# Mutational analysis of a minibinder against an HxlR family regulator

The target was a DNA-binding HxlR family transcriptional regulator from Acidobacteriaceae.

Target sequence: MDDLKDEAARKPNRMQRDPNQRVGAQNVDSGYNRRASLSIDVLFQSKWRVQILCAMRPGPVRLGQLARLIPGASKKMLTQNLRKLEVDGIIVREDLSEIVLHIEYGLKDEVRDSVCALLDHLAEWGGSYLSQSRTDKE

Starting minibinder sequence: EATLKDFLELLLDAVKGDYDPDDEKRVFKQVAEAFPGNPKVQKLIEKAQKLVKKGDVTEKALEEFRKEIQKVAQENQ

Backbone model:
């Protein structure tokens, strides 16, 4: 396991092939592919969207907090992505000003649980992938 | 009713990066119009604008600016 330049180990799909398995390309559901691709187009178009959504898991944020949590993203990039997420119905921009201007951004209540669940699955998959990669090197 | 302290808080929030570029412009204009001809306030506006333009404001720079705000707020008591 630890010394192989296995061509199967280099492929993204590490599925074991069962020679008795009779299903193949005809099991590809174009509706499934479209639904999965839509999630990528809406939530994961850029690495900034994923990081923005992760930063909002605990609760609403101000733009300055977001910039400090995501070093390398310019304010312009953050505001562009926040606007697109708002237009797509994923986040809300709340004006909570009383005496001084106070703007917060947070996950829209209608999608909060589903977006957080998706982020949790991505984090689990990424953690599992890293563990397998380290084990292959041992 | 808005006070000098409230207007100076707007500058602090701008330096923290809490406003998008359109809101930044409105904040700086609002503070300048509220205290026309006040040299200490104008100096704070200019410092805030430089910090915002530079970007990536360090915690040290932010704390120094907070202390300057507090000094100007106290001197106008």
């Amino acid at each position: 396991m630890d010394d192989l330049k296995d061509e199967a180990a280099r492929k993204p799909n590490r599925m074991q092939r069962d020679p008795n398995q009779r299903v193949g390309a005809q099991n590809v559901d174009s509706g499934y592919n479209r639904r999965a691709s839509l999630s990528i187009d809406v939530l994961f178009q850029s690495k900034w969207r994923v990081q923005i959504l992760c930063a909002m898991r605990p609760g609403p944020v101000r733009l300055g907090q977001l910039a400090r949590l995501i070093p390398g993203a310019s304010k312009k990039m953050l505001t562009q992505n926040l606007r697109k997420l708002e237009v797509d119905g994923i986040i809300v921009r709340e004006d909570l000003s009383e005496i001084v201007l106070h703007i917060e951004y947070g996950l829209k209540d209608e999608v909060r649980d589903s977006v957080c669940a998706l982020l949790d699955h991505l984090a689990e998959w990424g953690g599992s992938y890293l563990s397998q990669s380290r084990t292959d090197k041992e | 009713e808005a006070t000098l302290k409230d207007f100076l808080e707007l500058l602090l929030d701008a330096v923290k990066g809490d406003y998008d570029p359109d809101d930044e412009k409105r904040v700086f204009k609002q503070v300048a119009e509220a205290f026309p001809g006040n040299p200490k306030v104008q100096k704070l506006i200019e410092k805030a604008q430089k910090l915002v333009k530079k970007g990536d404001v360090t915690e040290k720079a932010l704390e120094e600016f907070r202390k300057e705000i507090q000094k100007v707020a106290q001197e106008n008591q």

All structures and effects on binding were predicted computationally, and none was measured.

## A2->T/K16->E

The A2->T/K16->E substitutions reduced predicted affinity, and the starting design remained the baseline. In the binder's first helix, K16 had hydrogen-bonded through its backbone to target R68, whereas E16 only grazed R68 and G64. Binder T2 packed against target I99, but binder D6 lost its contact there. New contacts from binder V27 to target L101 and from binder Q30 to the I99 backbone apparently did not compensate.

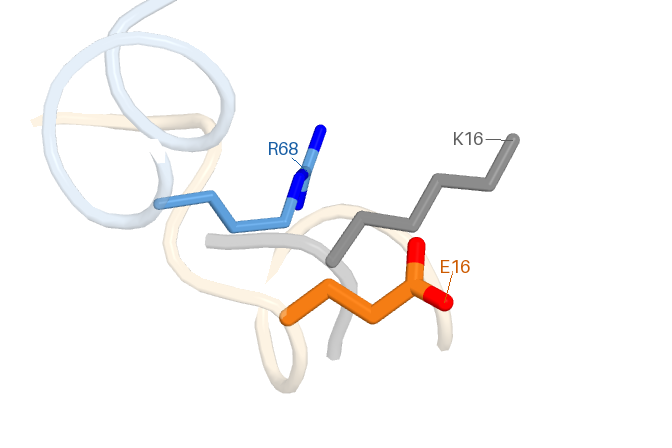
K16->E beside target R68, with the old side chain in gray, the new one in orange and the target in blue. Here and below, any dashes link polar atoms that lie close in one sampled model; the text goes by what most predictions agree on, which may be fewer bonds.

## D13->W/D18->Q

With D13->W/D18->Q, the complex was predicted to form far less readily. Binder D13, in the first helix, and D18, in the following loop, had both formed salt bridges with target R62. Neither replacement carried a negative charge, which may explain why the design could not be placed reliably on the target.

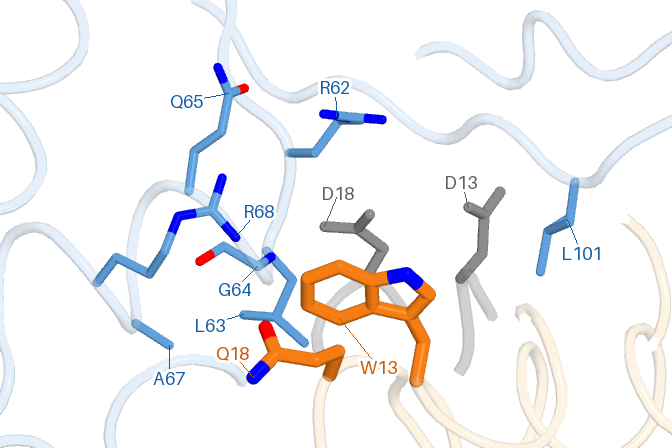
D13->W and D18->Q near target R62, G64, R68 and L101.

## D13->T/R26->L

Given D13->T/R26->L, the binder was expected to bind much worse than the baseline. No dependable bound arrangement emerged. Binder R26, in the second helix, had only brushed target L101, so the loss of the charge pairing binder D13 with target R62 seemed the likelier cause.

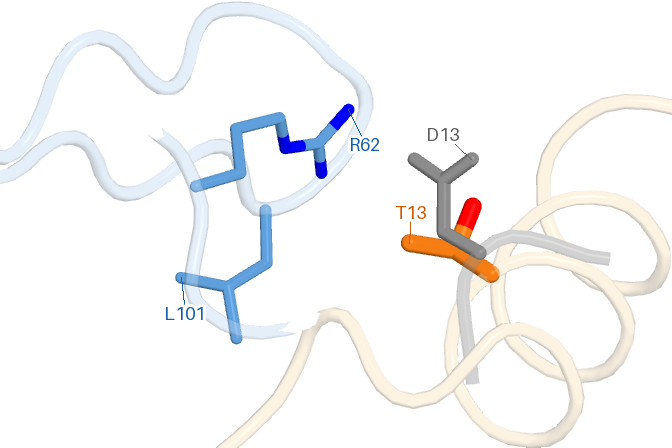
D13->T with target R62 and L101.

## K16->L/D18->Y

Due to K16->L/D18->Y, the modelled interaction was severely undermined, and its geometry became uncertain. Binder D18 had packed against target R62, paired with its charge and hydrogen-bonded to the backbone of target G64. A bulky, neutral tyrosine probably could not fill all these roles, although replacing binder K16, whose backbone had bonded to target R68, may also have contributed.

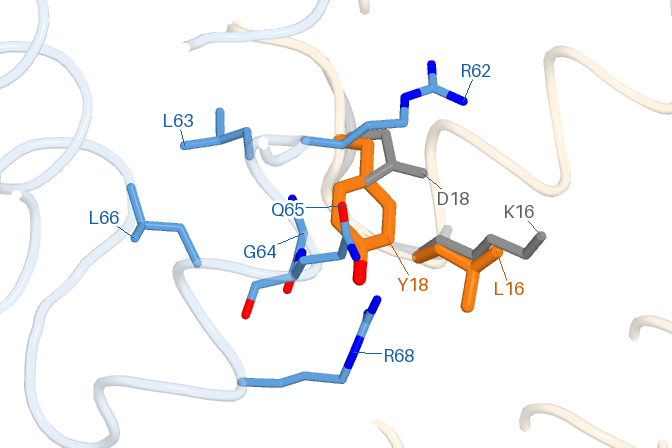
K16->L and D18->Y laid onto the baseline pose, near target R62, G64 and R68.

## F7->Y/D56->H/Q70->E

The F7->Y/D56->H/Q70->E substitutions enhanced predicted affinity, and all three were carried into a new baseline. These binder positions lay in the first helix, a loop and the fourth helix, respectively. None engaged the target consistently before or after mutation, so the contacts did not explain the gain, and no single mutation could be credited.

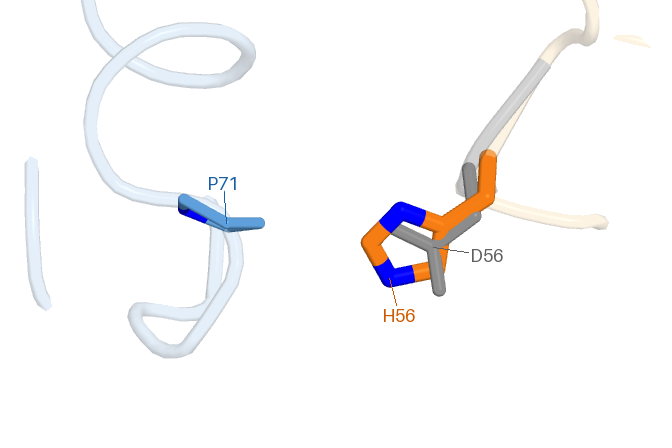
D56->H shown with target P71.

## D18->S/D20->L/V27->D

When the binder underwent D18->S/D20->L/V27->D, its complex was predicted to form far less readily than the new baseline's, with no clear binding mode. Binder D20 had made only marginal contact with target L63, T79 and Y105, as had binder V27 with target L101. Losing the salt bridge from binder D18 to target R62 was the most evident explanation, though an acid near the nonpolar L101 may have added a penalty.

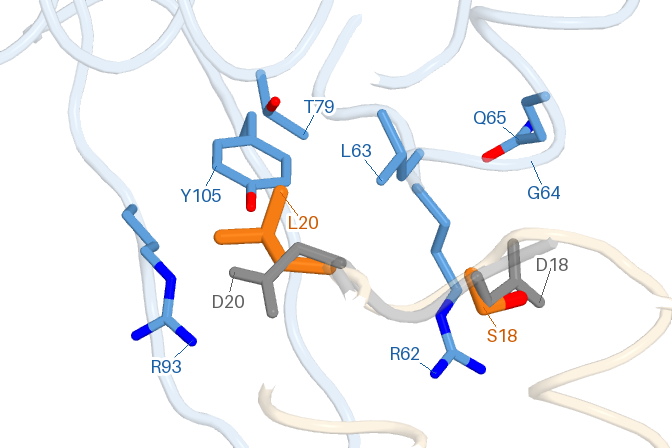
D18->S and D20->L laid onto the baseline pose, near target R62, L63, G64, T79 and Y105.

## L10->E/D23->F/V27->I

A binder given L10->E/D23->F/V27->I was expected to bind much worse, and its position on the target was unresolved. Binder L10 had packed against target V100 and L101, while binder D23, in the second helix, had touched L101 and formed a salt bridge with target R93. The design plausibly suffered from putting a charge beside a hydrophobic loop while removing one beside an arginine. The effect of the milder V27->I could not be separated.

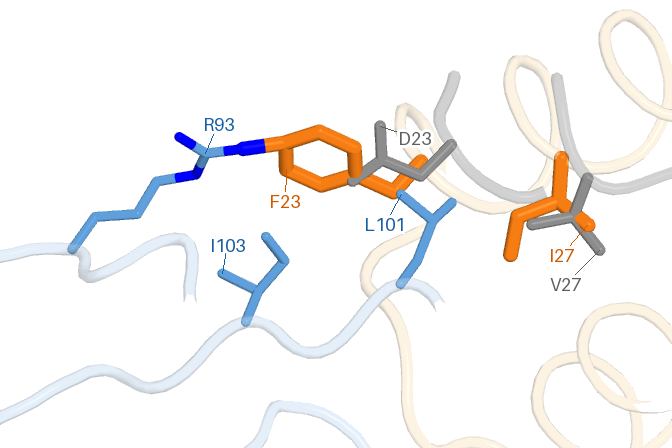
D23->F and V27->I with target R93, L101 and I103.

## L10->R/D13->M

Owing to L10->R/D13->M, the computed interaction was greatly weakened, leaving no trustworthy bound structure. Arginine introduced a positive charge where binder L10 had met target V100 and L101, and methionine removed the acid facing target R62. Either mutation could have been unfavorable on this basic surface.

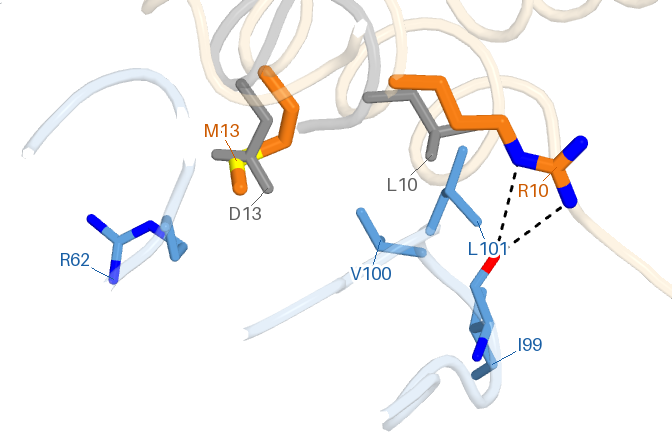
L10->R and D13->M with target R62, I99, V100 and L101.

## D6->I/Y19->H

The D6->I/Y19->H substitutions sharply reduced predicted affinity, and the new contacts could not be assigned. Binder D6 had rested against target I99. Binder Y19, in the loop, had packed against target L101 and hydrogen-bonded to that residue's backbone, while its own backbone bonded to target K75. The smaller histidine may have been unable to reach L101 in the same way.

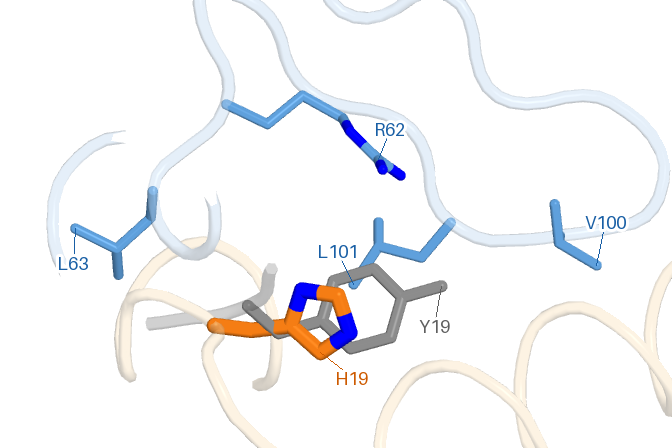
Y19->H with target R62, L63, V100 and L101.

## L10->M

After L10->M, the complex was predicted to form more readily, and methionine entered the baseline. Binder L10 had contacted both V100 and L101 of the target, whereas M10 packed only against V100. The contacts alone therefore did not explain the improvement, although a flexible, unbranched side chain may have fitted this loop more comfortably.

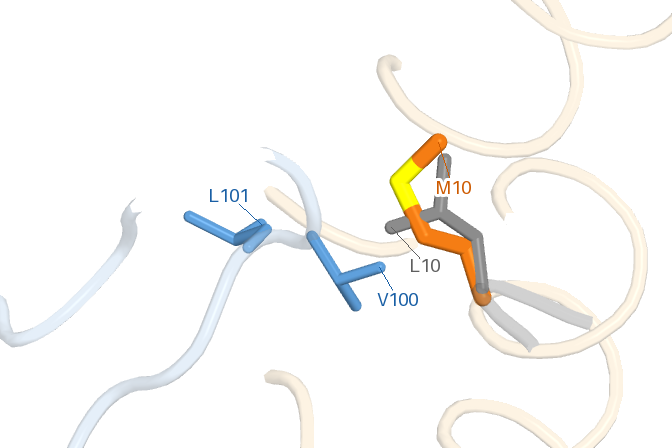
L10->M beside target V100 and L101.

## D18->Y/E24->D

Given D18->Y/E24->D, the binder was expected to bind far worse than the updated baseline. In the binder's second helix, D24 preserved the salt bridge that E24 had made with target K75. Binder Y18 lay against target R62 and G64 and hydrogen-bonded to R68, but lacked the aspartate's salt bridge to R62 and its bond to the G64 backbone. The new contacts appeared to be a poor exchange, although shortening residue 24 may also have had a cost.

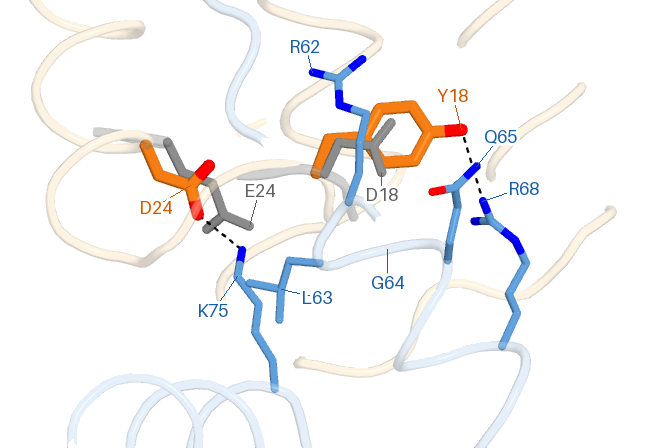
D18->Y and E24->D with target R62, G64, R68 and K75.

## D18->V

Due to D18->V alone, the modelled interaction was severely undermined. Valine still touched target R62 but could form neither the salt bridge nor the hydrogen bond to target G64. Binder D6, K16 and P21 also lost contacts with target V100, R68 and K75, respectively. Binder V27 gained packing against target L101, but binder R26 approached the like-charged target R93. These scattered effects suggested that D18 helped to position the whole interface.

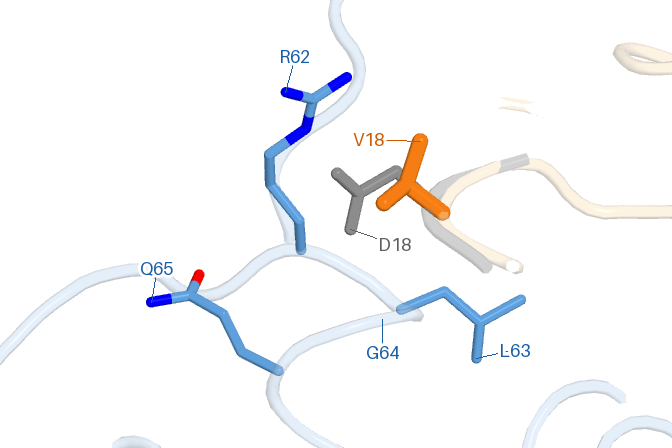
D18->V with target R62, L63, G64 and Q65.

## D6->E/Y19->R

The D6->E/Y19->R substitutions greatly lowered predicted affinity and gave no well-defined complex. Binder D6, which packed against target I99 and V100 in this baseline, was lengthened but kept its charge. The more drastic mutation replaced the ring lying against target L101 with a flexible cation. As with histidine, the result was consistent with a preference for tyrosine at binder position 19, but both designs also altered position 6.

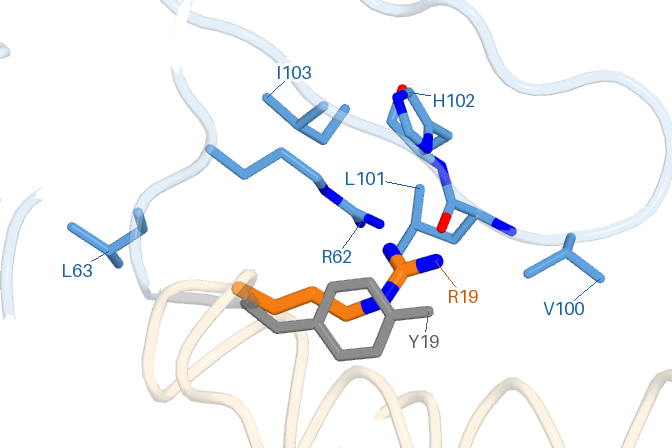
Y19->R laid onto the baseline pose, near target R62, V100, L101 and I103.

## E9->Q

When the binder underwent E9->Q, the complex was predicted to form about as readily as before, and the baseline kept E9. Both side chains packed against target V100 from the binder's first helix. Because glutamine preserves the length of glutamate without its charge, this contact appeared to depend little on charge.

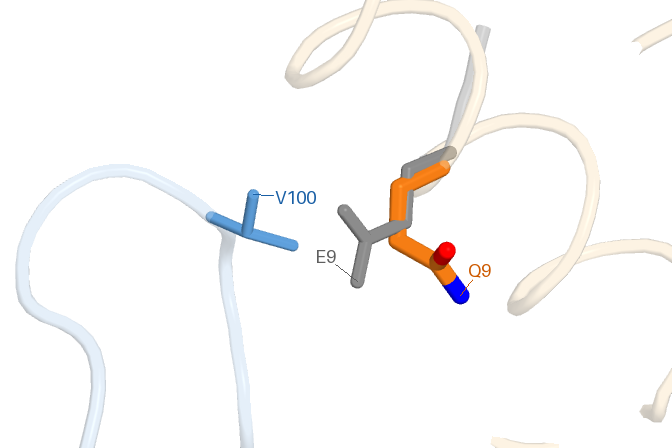
E9->Q beside target V100.

## E24->I

With E24->I, the binder was expected to bind much worse. Binder E24 had formed a salt bridge with target K75, whereas isoleucine made no lasting contact, and binder P21 also lost its packing against that lysine. This single mutation suggested that an acid at position 24 helped to hold the second helix against the target.

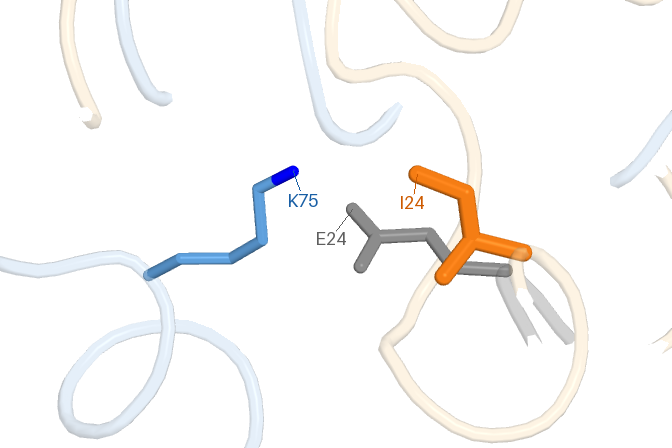
E24->I beside target K75.

## E9->D

As a result of E9->D, the computed interaction was weakened. Aspartate retained the charge but lost the contact with target V100, and binder P21 no longer packed against target K75. Together with the neutral effect of glutamine, this implied that reach mattered more than charge at binder position 9.

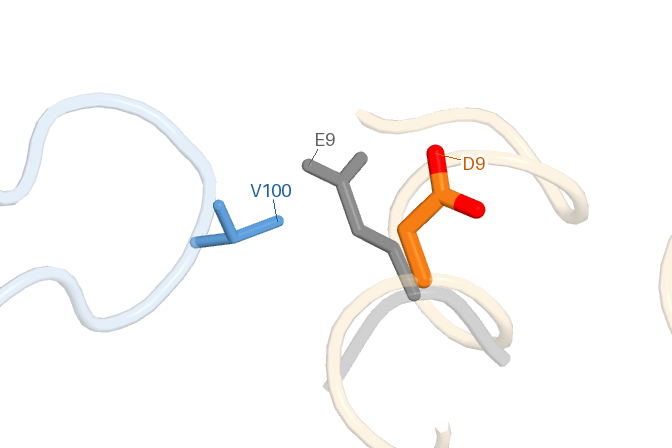
E9->D beside target V100.

## A2->M/M10->Q

The A2->M/M10->Q substitutions enhanced predicted affinity, and both joined the baseline. Binder M2, like the alanine before it, only skimmed target I99. Binder Q10 kept the packing against target V100 and added a hydrogen bond to the backbone of target L101. Glutamine is unbranched like methionine but ends in a neutral amide suited to exposed backbone groups. This offered a plausible explanation, although neither mutation was tested alone.

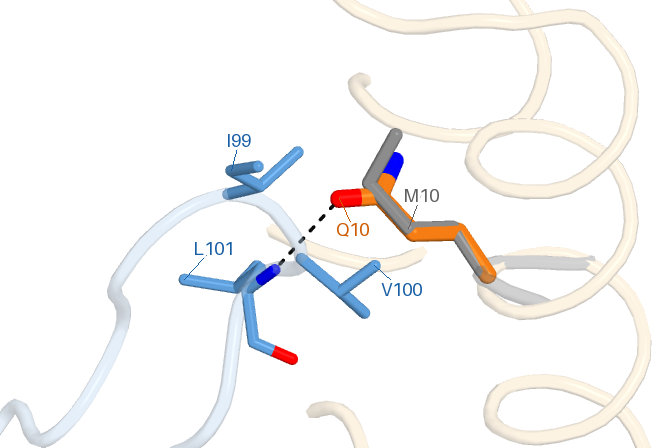
M10->Q with target I99, V100 and L101.

## E9->F/D13->F

Following E9->F/D13->F, the complex was predicted to form far less readily, and the baseline was retained. Binder F9 did not maintain the contact with target V100. Binder F13 packed there instead, but the salt bridge to target R62 was gone, and binder K16 now lay close to that arginine. Attraction at R62 had probably been partly replaced by repulsion.

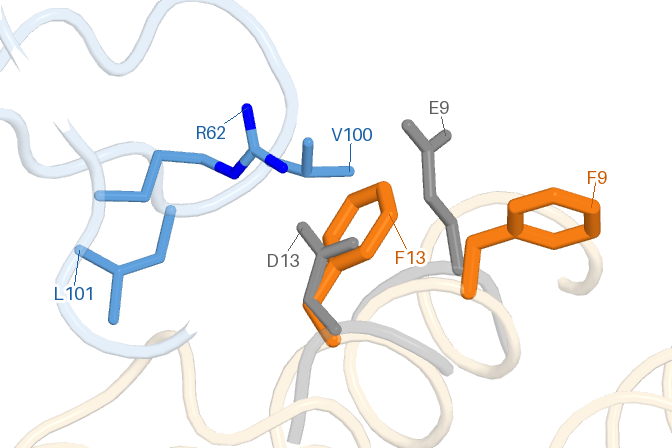
E9->F and D13->F with target R62, V100 and L101.

## The design carrying A2->M/F7->Y/L10->Q/D56->H/Q70->E

The best design combined these five mutations, with position 10 reaching glutamine by way of methionine. It was predicted to bind far better than the starting design, and its interface was modelled with confidence.

Final sequence: EMTLKDYLEQLLDAVKGDYDPDDEKRVFKQVAEAFPGNPKVQKLIEKAQKLVKKGHVTEKALEEFRKEIEKVAQENQ

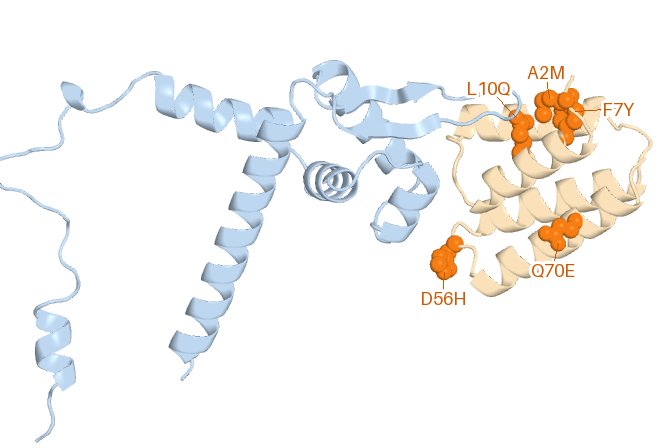
The final complex, with the target in pale blue, the binder in pale orange and the side chains that differ from the start as orange spheres.

The predictions favored a binder that met the target's basic residues with acids: D13 and D18 against target R62, D23 against target R93, and E24 against target K75. Single mutations supported D18 and E24 most directly, while the evidence for D13 and D23 came from combinations. The favored design also kept backbone hydrogen bonds from binder K16, G17 and Y19 to target R68, G64 and K75, respectively.

Along the target's hydrophobic loop from I99 to L101, the predictions favored keeping binder Y19 and D6, a side chain of glutamate or glutamine length at position 9, and a flexible, uncharged residue at position 10, ideally one able to bond to the target backbone. They argued against shortening residue 9 and, less directly, against placing a charge at position 10 or 19. Above all, they disfavored exchanging the salt-bridging acids for neutral side chains, even where the replacement offered new packing.